# A helical minibinder against a Methylococcaceae acylphosphatase

The binder covers a surface of this Methylococcaceae acylphosphatase made of two neighbouring loops and the start of a helix, with hydrophobic side chains in the middle and basic ones around the rim.

Target sequence: MNTIHIIVSGRVQGVYFRAHTKKQAIKQGITGFVSNKKDGSVEIVACANQQSLDSFVSWCNKGPLLAKVSNVLVNDHSITESFTQFEIR

Starting binder, 77 residues: MSLAERLRESMRPDGDDYFELLDALENSPNPLERRIAKSFREMVRRLEAVAKRLSDREFRAFYDREHRRIERLFEEQ

Modelled complex:
């Protein structure tokens, strides 16, 4: 189990990104959260096994059809928080 | 807040959890709620068909126009 921090940039707010992220996360057994940042990007914290995380990051590079994703930045999440579900914050 | 009111709020650009709301509306005994769910899914398909071609400004205008069409269904009560 690893936890990663993802920043998604582009036309990613106002396109139902968070709703699609939650649906995708539940499908892939990921816990954590997704949130809109004030700078227009989308922030995701995702916790799962590495295979699930790799697949999830691949999805983030595409995003939902309404989105235009220009960049996905992934880092290991250094602050440990325990998640039991995937939330929209 | 009712399911329909929650869907109306989730039609905003930052709408949350609309998949669960659509599922509930599709199974509603109320024919208007079923029609709203169908119309919302059709709208999403239309938006998806053009989203990659449009500039951000064009997309917002088209998005707003499509959402106003759905808003009118809430007024048919």
């Amino acid at each position: 189990m690893n936890t990663i921090h993802i920043i998604v940039s582009g036309r990613v707010q106002g396109v139902y990104f968070r709703a699609h992220t939650k649906k995708q996360a539940i499908k892939q057994g990921i816990t954590g959260f997704v949130s809109n940042k004030k700078d227009g990007s989308v922030e995701i914290v995702a916790c799962a096994n590495q295979q699930s995380l790799d697949s999830f990051v691949s999805w983030c590079n595409k995003g939902p059809l309404l989105a235009k994703v220009s960049n996905v930045l992934v880092n290991d999440h250094s602050i440990t928080e325990s998640f039991t579900q995937f939330e929209i914050r | 807040m009712s399911l329909a009111e929650r869907l109306r709020e989730s039609m905003r650009p930052d709408g949350d959890d609309y998949f669960e709301l659509l599922d509930a509306l599709e199974n509603s005994p109320n024919p208007l709620e079923r029609r709203i769910a169908k119309s919302f899914r059709e709208m999403v398909r239309r938006l998806e068909a053009v989203a990659k071609r449009l500039s951000d400004r064009e997309f917002r205008a088209f998005y707003d126009r499509e959402h106003r069409r759905i808003e009118r269904l809430f007024e048919e009560q």

All structures and binding effects here are model predictions, and experiments might show something different.

One target loop presents Arg11, Gly14, Val15 and Tyr16, and leads into the helix bearing Arg18, Ala19, His20, Lys22 and Lys23. The other presents Leu65, Leu66, Ala67 and Lys68. The binder lays its helix 4 over the first loop, helix 3 against the second, and helix 2, with the loop before it, along the target helix. All mutations are in the binder. Each mutant is made from and compared with the incumbent, the best design so far, which at first is the starting sequence.

## Helix 4 and the target's Arg11 loop

The Glu75Asp mutant is predicted to bind about as well as the incumbent. Position 75 lies near the end of helix 4, where neither acid makes lasting contact with the target. The salt bridge from binder Asp17 to target Lys22 disappears, without evident cost. The incumbent stays.

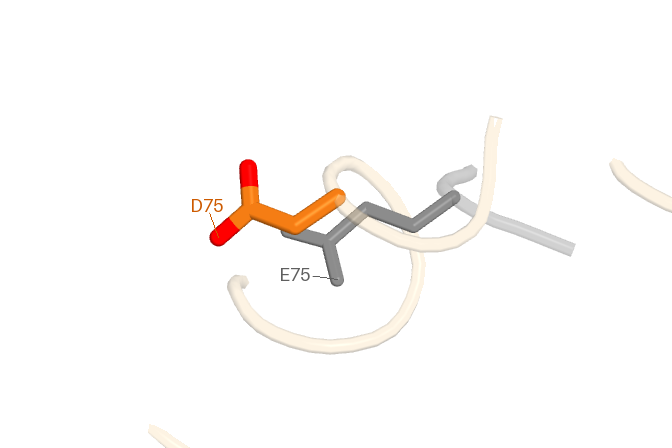
Glu75Asp, with no target residue near enough to draw; close-ups show the old side chain in gray, the new one in orange and target residues in blue. Dashes in these pictures mark polar contacts in a single prediction; only those that persist from model to model count as bonds in the text.

With Asp14His + Lys52Val, the predicted hold on the target is looser. In the incumbent, the backbone of loop residue Asp14 hydrogen-bonds to target Arg18, and Lys52 in helix 3 bonds to the backbone of target Ala67. The mutant cannot be placed reliably. Losing an acid near an arginine could hurt, as could putting a β-branched valine in a helix, but the two are not separable here.

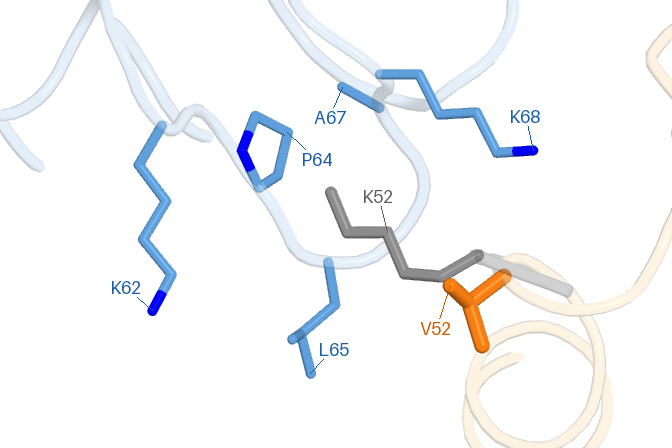
Lys52Val beside target Lys62, Pro64, Leu65, Ala67 and Lys68.

Given Phe59His, the model expects diminished binding. Phe59 projects from helix 4 onto target Arg11, Val15 and Leu66, bridging the two loops. With histidine there is no dependable pose; presumably a smaller, polar ring suits this greasy spot poorly.

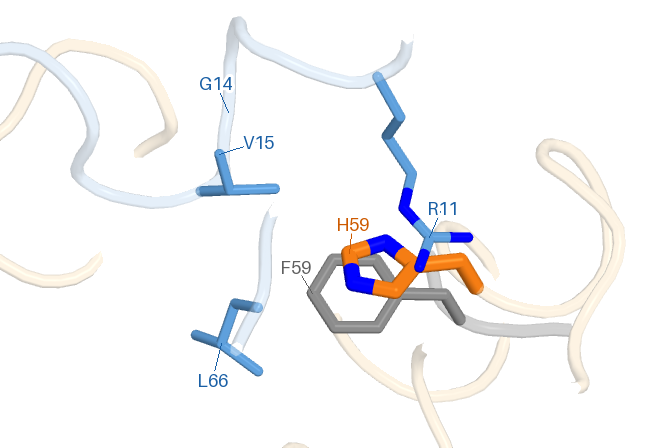
Phe59His with target Arg11, Gly14, Val15 and Leu66.

Leu47Phe + Arg60Phe seems to lower predicted affinity. Leu47 in helix 3 only grazes target Leu66, while Arg60 in helix 4 lies against target Gly14 and hydrogen-bonds to its backbone. Phenylalanine cannot supply that side-chain bond, and the extra bulk at 47 may not fit. With both changed and the binding mode uncertain, I cannot apportion the loss.

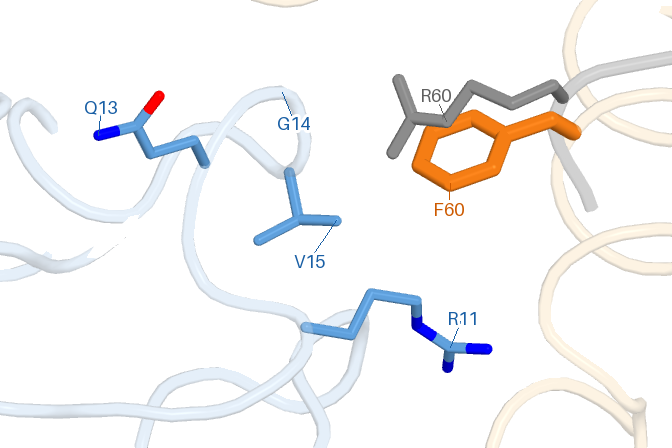
Arg60Phe near target Arg11, Gln13, Gly14 and Val15.

The computed effect of Phe59Val is reduced engagement of the target, again without a trustworthy pose. Valine is hydrophobic but probably too short to span target Arg11, Val15 and Leu66. Together with the histidine result, this suggests that both size and nonpolar character matter. The starting design remains the incumbent.

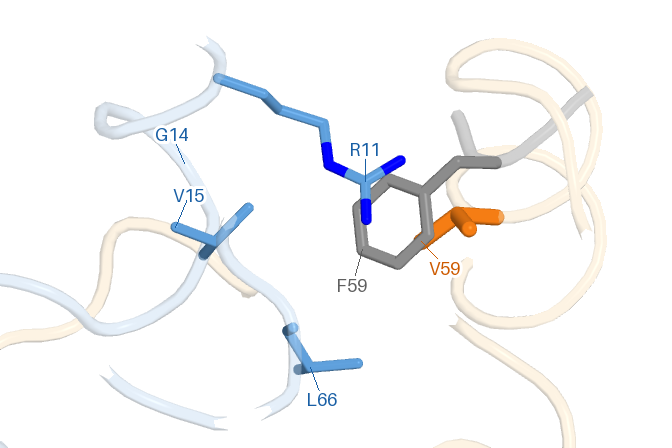
Phe59Val among target Arg11, Gly14, Val15 and Leu66.

## Around the target's Tyr16 and Arg11

The Val44Met mutant is predicted to be a far stronger binder. Valine at this helix 3 position has no persistent contact with the target, whereas methionine reaches both Tyr16 and Leu66. Its long, flexible side chain apparently fills a hydrophobic gap between the two target loops. This mutant becomes the incumbent.

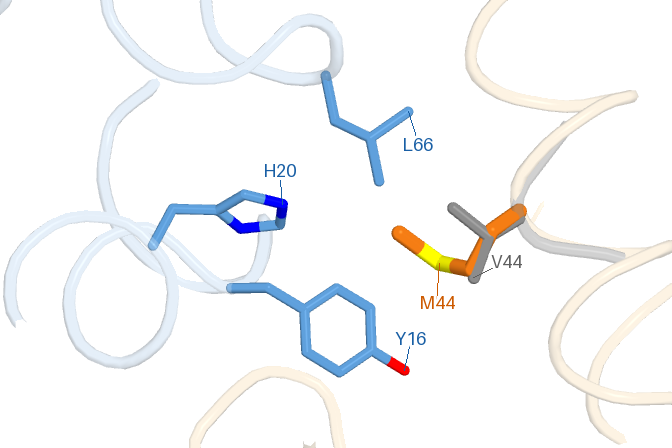
Val44Met with target Tyr16, His20 and Leu66.

Against this new incumbent, Asp56Phe has a much looser modelled grip. Asp56 in helix 4 rests against target Arg11 and forms a salt bridge with it. Phenylalanine removes the charge and adds bulk, and no convincing complex emerges. The arginine seems to need an acidic partner here.

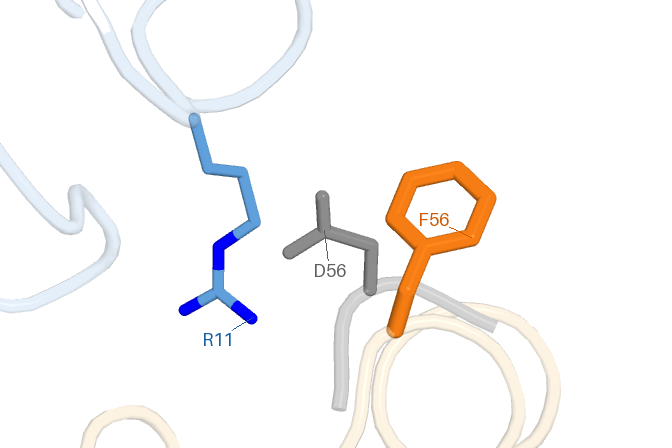
Asp56Phe next to target Arg11.

For Arg57Ala + Ile70Val, the model expects essentially unaltered binding. Both positions are in helix 4, and neither engages the target before or after, which probably explains the tolerance. A backbone hydrogen bond between binder Pro13 and target Tyr16 is lost with no apparent penalty. The pair is not carried forward.

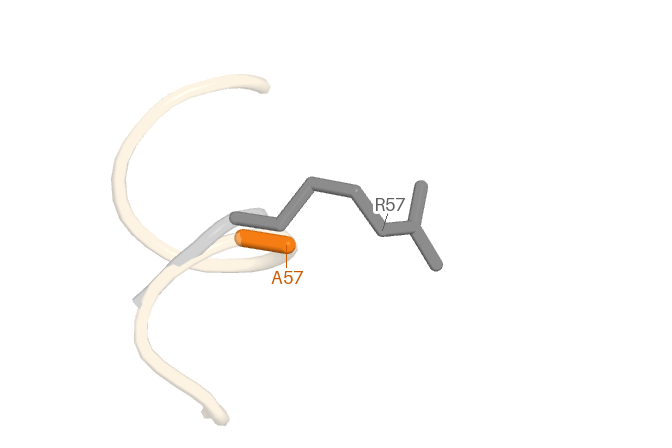
Arg57Ala, with no target residue close enough to be drawn.

Arg12Pro + Glu75Asp enhances predicted affinity greatly. Loop residue 12 only brushes target Tyr16 as either arginine or proline, and residue 75 stays clear of the target. The changes are next door: binder Asp14 now nestles against target Gly14 and Tyr16 and gains a salt bridge to Arg18. Meanwhile, binder Met11 and Pro13 give up backbone hydrogen bonds to target Tyr16, and Pro13 no longer packs against Gly14.

Glu75Asp alone was neutral, albeit before Val44Met, so the proline is the likelier cause. I infer that it restricts the loop to a shape that presents Asp14 well. Both mutations join Val44Met in the incumbent.

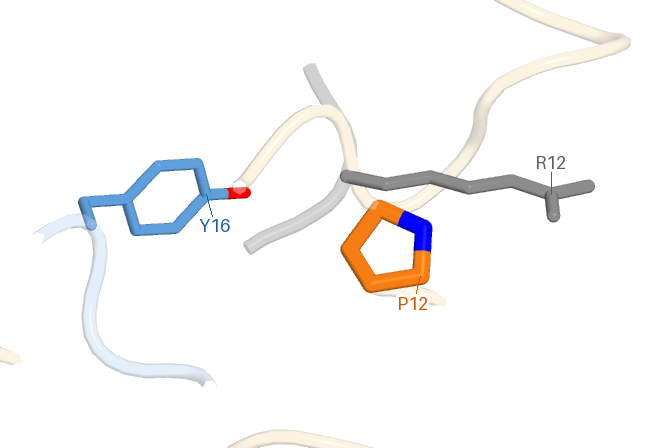
Arg12Pro beside target Tyr16.

With Phe40Tyr + Phe59Trp, computed engagement is sharply reduced. Phe40 in helix 3 leans on target Tyr16, and Phe59 occupies the site between target Arg11, Val15 and Leu66. The mutant has no reliable placement. Tryptophan may overfill that site, or the new hydroxyl at 40 may be unwelcome; this pair cannot tell us which. The incumbent stands.

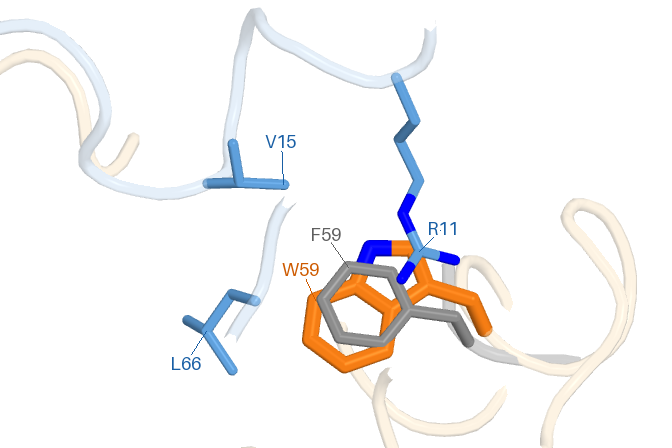
Phe59Trp with target Arg11, Val15 and Leu66.

## Helix 2 and the charged rim

The Phe19Leu + Glu20Arg mutant is a far weaker binder in the model. In helix 2, Phe19 covers target Ala19, His20 and Lys23; leucine keeps the latter two but loses Ala19. Glu20 forms a salt bridge with target Lys22, whereas arginine finds no stable partner and brings positive charge to a basic surface. Elsewhere, binder Asp16 gains contact with target Ile88, but binder Pro13, Asp17 and Phe59 lose packing against target Tyr16, Lys22 and Val15, respectively. Either mutation could contribute.

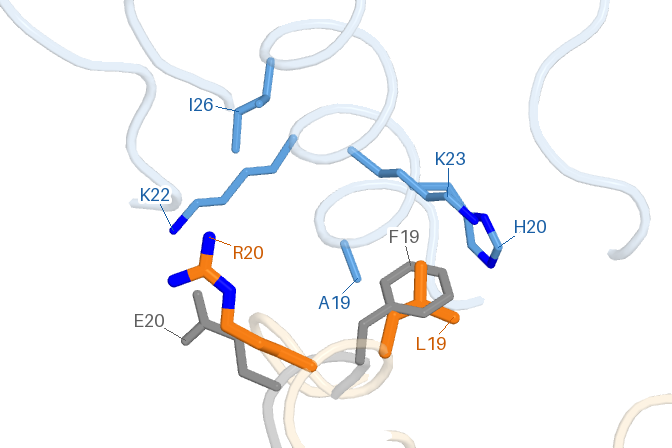
Phe19Leu + Glu20Arg along target Ala19, His20, Lys22, Lys23 and Ile26.

Phe19Leu + Phe59Glu leaves the predicted hold far looser. The mutant gives up both the ring lying on the target helix and the ring bridging the target loops, and its pose is unresolved. Although target Arg11 is nearby, glutamate probably pays heavily for burial against Val15 and Leu66. That fits the other results at 59, though Phe19Leu may share the blame.

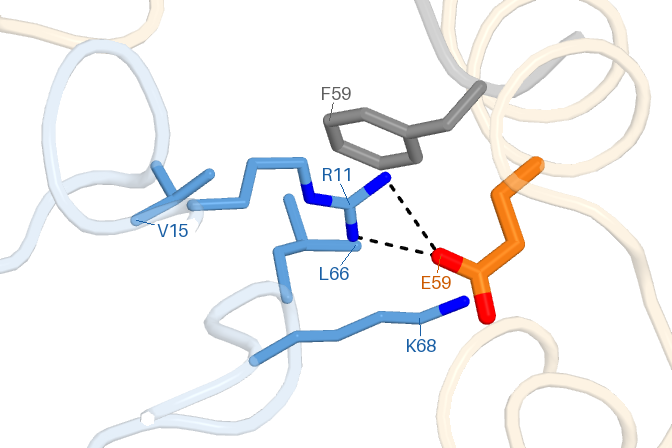
Phe59Glu near target Arg11, Val15, Leu66 and Lys68.

Given Asp56Ser, the model expects greatly diminished binding. Serine hardly reaches target Arg11, and the salt bridge is gone. Binder Pro13 and Asp14 also slip off target Tyr16, and binder Arg60 loses its bond to the target Gln13 backbone. New hydrogen bonds, from binder Asp14 to target Asn36 and from the binder Lys52 backbone to target Lys68, do not compensate. Since small serine and bulky phenylalanine both fare badly, the missing carboxylate is the simplest explanation.

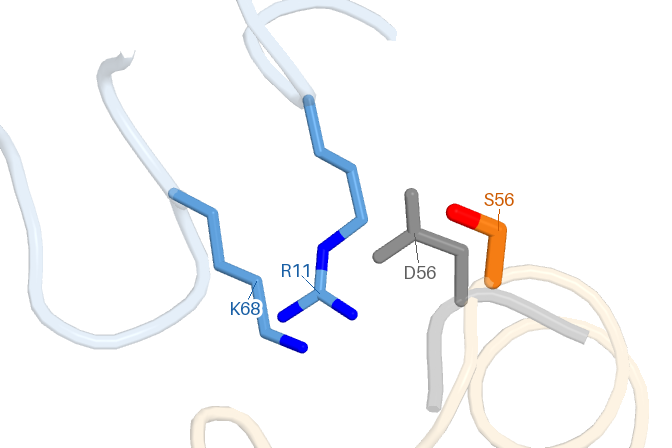
Asp56Ser with target Arg11 and Lys68.

Glu20Arg + Leu54Phe appears to cut predicted affinity severely. Once more, arginine at 20 forfeits the salt bridge to target Lys22. Residue 54, in the loop between helices 3 and 4, keeps its backbone hydrogen bond to target Lys68 with either side chain. Binder Tyr63 gains a bond to the target Gly14 backbone, but binder Asp14 loses its hold on Gly14 and Tyr16. The charge reversal, common to two poor mutants, is my suspect, though it is never tested alone.

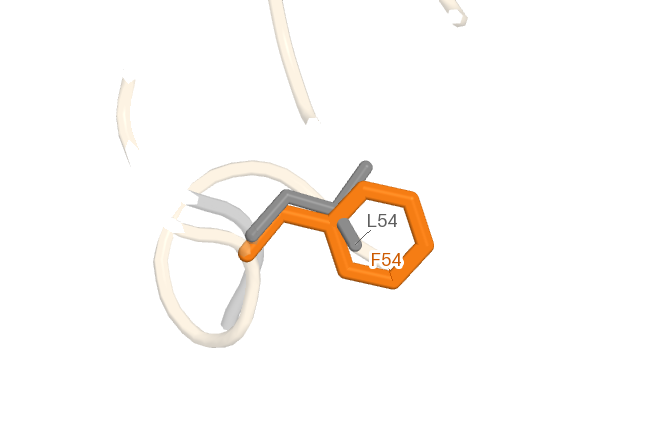
Leu54Phe, with no target residue within drawing distance.

The modelled effect of Asp16His + Phe40Arg is much reduced engagement. Loop residue Asp16 only skims target Ala19 and Ile88, and histidine actually packs more closely, against Ile88 and Arg89. Arginine at 40, however, abandons the contact with target Tyr16. Binder Asp14 loses its packing on that tyrosine and its salt bridge to Arg18, and scattered gains around target Arg11, Gly14 and Asn36 do not make up for it. Both mutations make the binder more positive, so either may be at fault. The incumbent is unchanged.

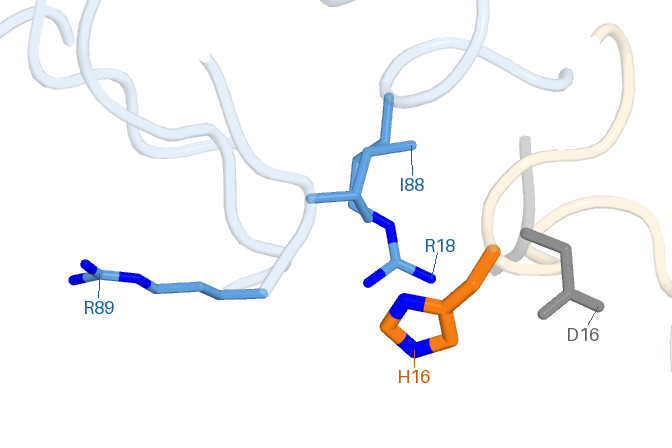
Asp16His beside target Arg18, Ile88 and Arg89.

## The target's Leu66 patch and Arg18

The Glu48Gln mutant is predicted to be a weaker binder. Both side chains lie against target Leu65 and Leu66 from helix 3. Elsewhere, binder Phe59 loses touch with target Val15, while binder Tyr63 gains a bond to the target Gly14 backbone. The local contacts do not explain the drop; losing negative charge near a basic surface is one possibility.

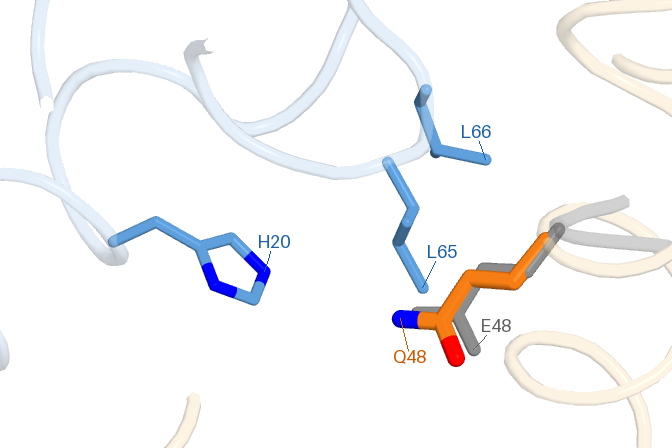
Glu48Gln with target His20, Leu65 and Leu66.

With Asp14Arg + Met44Leu, the computed grip is far looser. In the incumbent, Asp14 engages target Gly14, Tyr16 and Arg18, and Met44 spans target Tyr16 and Leu66. No credible pose is found for the mutant. Arginine would put like charge against Arg18, and branched leucine may lack methionine's reach, but their shares are unknown.

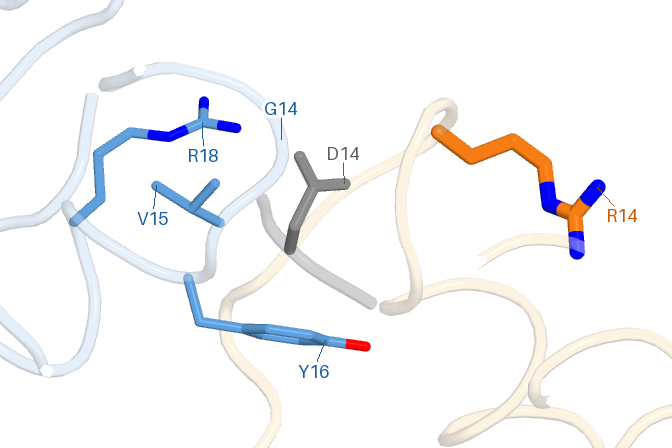
Asp14Arg laid onto the earlier design's pose, with target Gly14, Val15, Tyr16 and Arg18.

For Gly15Thr + Leu47Met, the model expects diminished binding. Loop residue Gly15 scarcely meets target Arg18 and Ile88, while threonine packs against Arg18. Leu47 by now sits on target Leu66, as does its methionine replacement. The binder Leu54 backbone gains a bond to target Arg11, but binder Pro13, Tyr18 and Tyr63 lose packing against target Tyr16, His20 and Gly14, respectively. Perhaps the loop needs glycine's backbone freedom, though the change at 47 cannot be excluded. The incumbent stays.

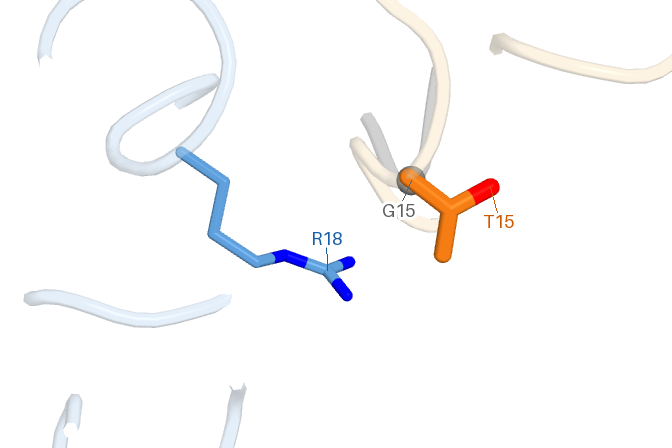
Gly15Thr beside target Arg18.

## The interface as a whole

The best design is Arg12Pro + Val44Met + Glu75Asp. It is predicted to bind far better than the start, with a confidently modelled interface.

Final sequence: MSLAERLRESMPPDGDDYFELLDALENSPNPLERRIAKSFREMMRRLEAVAKRLSDREFRAFYDREHRRIERLFDEQ

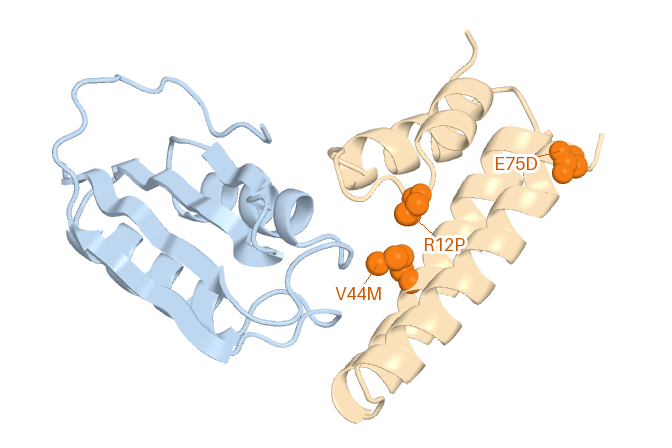
The final complex, with the target in pale blue, the binder in pale orange and side chains that differ from the start as orange spheres.

The predictions favor a hydrophobic centre that ties the two target loops together. That means a long, flexible methionine at binder position 44, reaching target Tyr16 and Leu66, and phenylalanine at 59, against target Arg11, Val15 and Leu66. Smaller or polar residues at 59 are disfavored. Binder Tyr18, Phe19, Phe40, Tyr63 and His67 complete the cover over target Tyr16 and the adjoining helix, though none is tested singly.

At the rim, the predictions favor acids facing the target's bases. The clearest case is binder Asp56 against target Arg11. Binder Asp14 against target Arg18 and binder Glu20 against target Lys22 are supported only by paired mutations, and glutamate is preferred to glutamine at 48. Proline at 12 appears to help by shaping the loop that carries Asp14, while positions 57, 70 and 75 tolerate the changes tried.

The things to avoid, on these predictions, are removing or reversing the rim's negative charges, shortening the side chains that bridge the target loops, and accepting a new peripheral contact at the cost of packing around target Tyr16.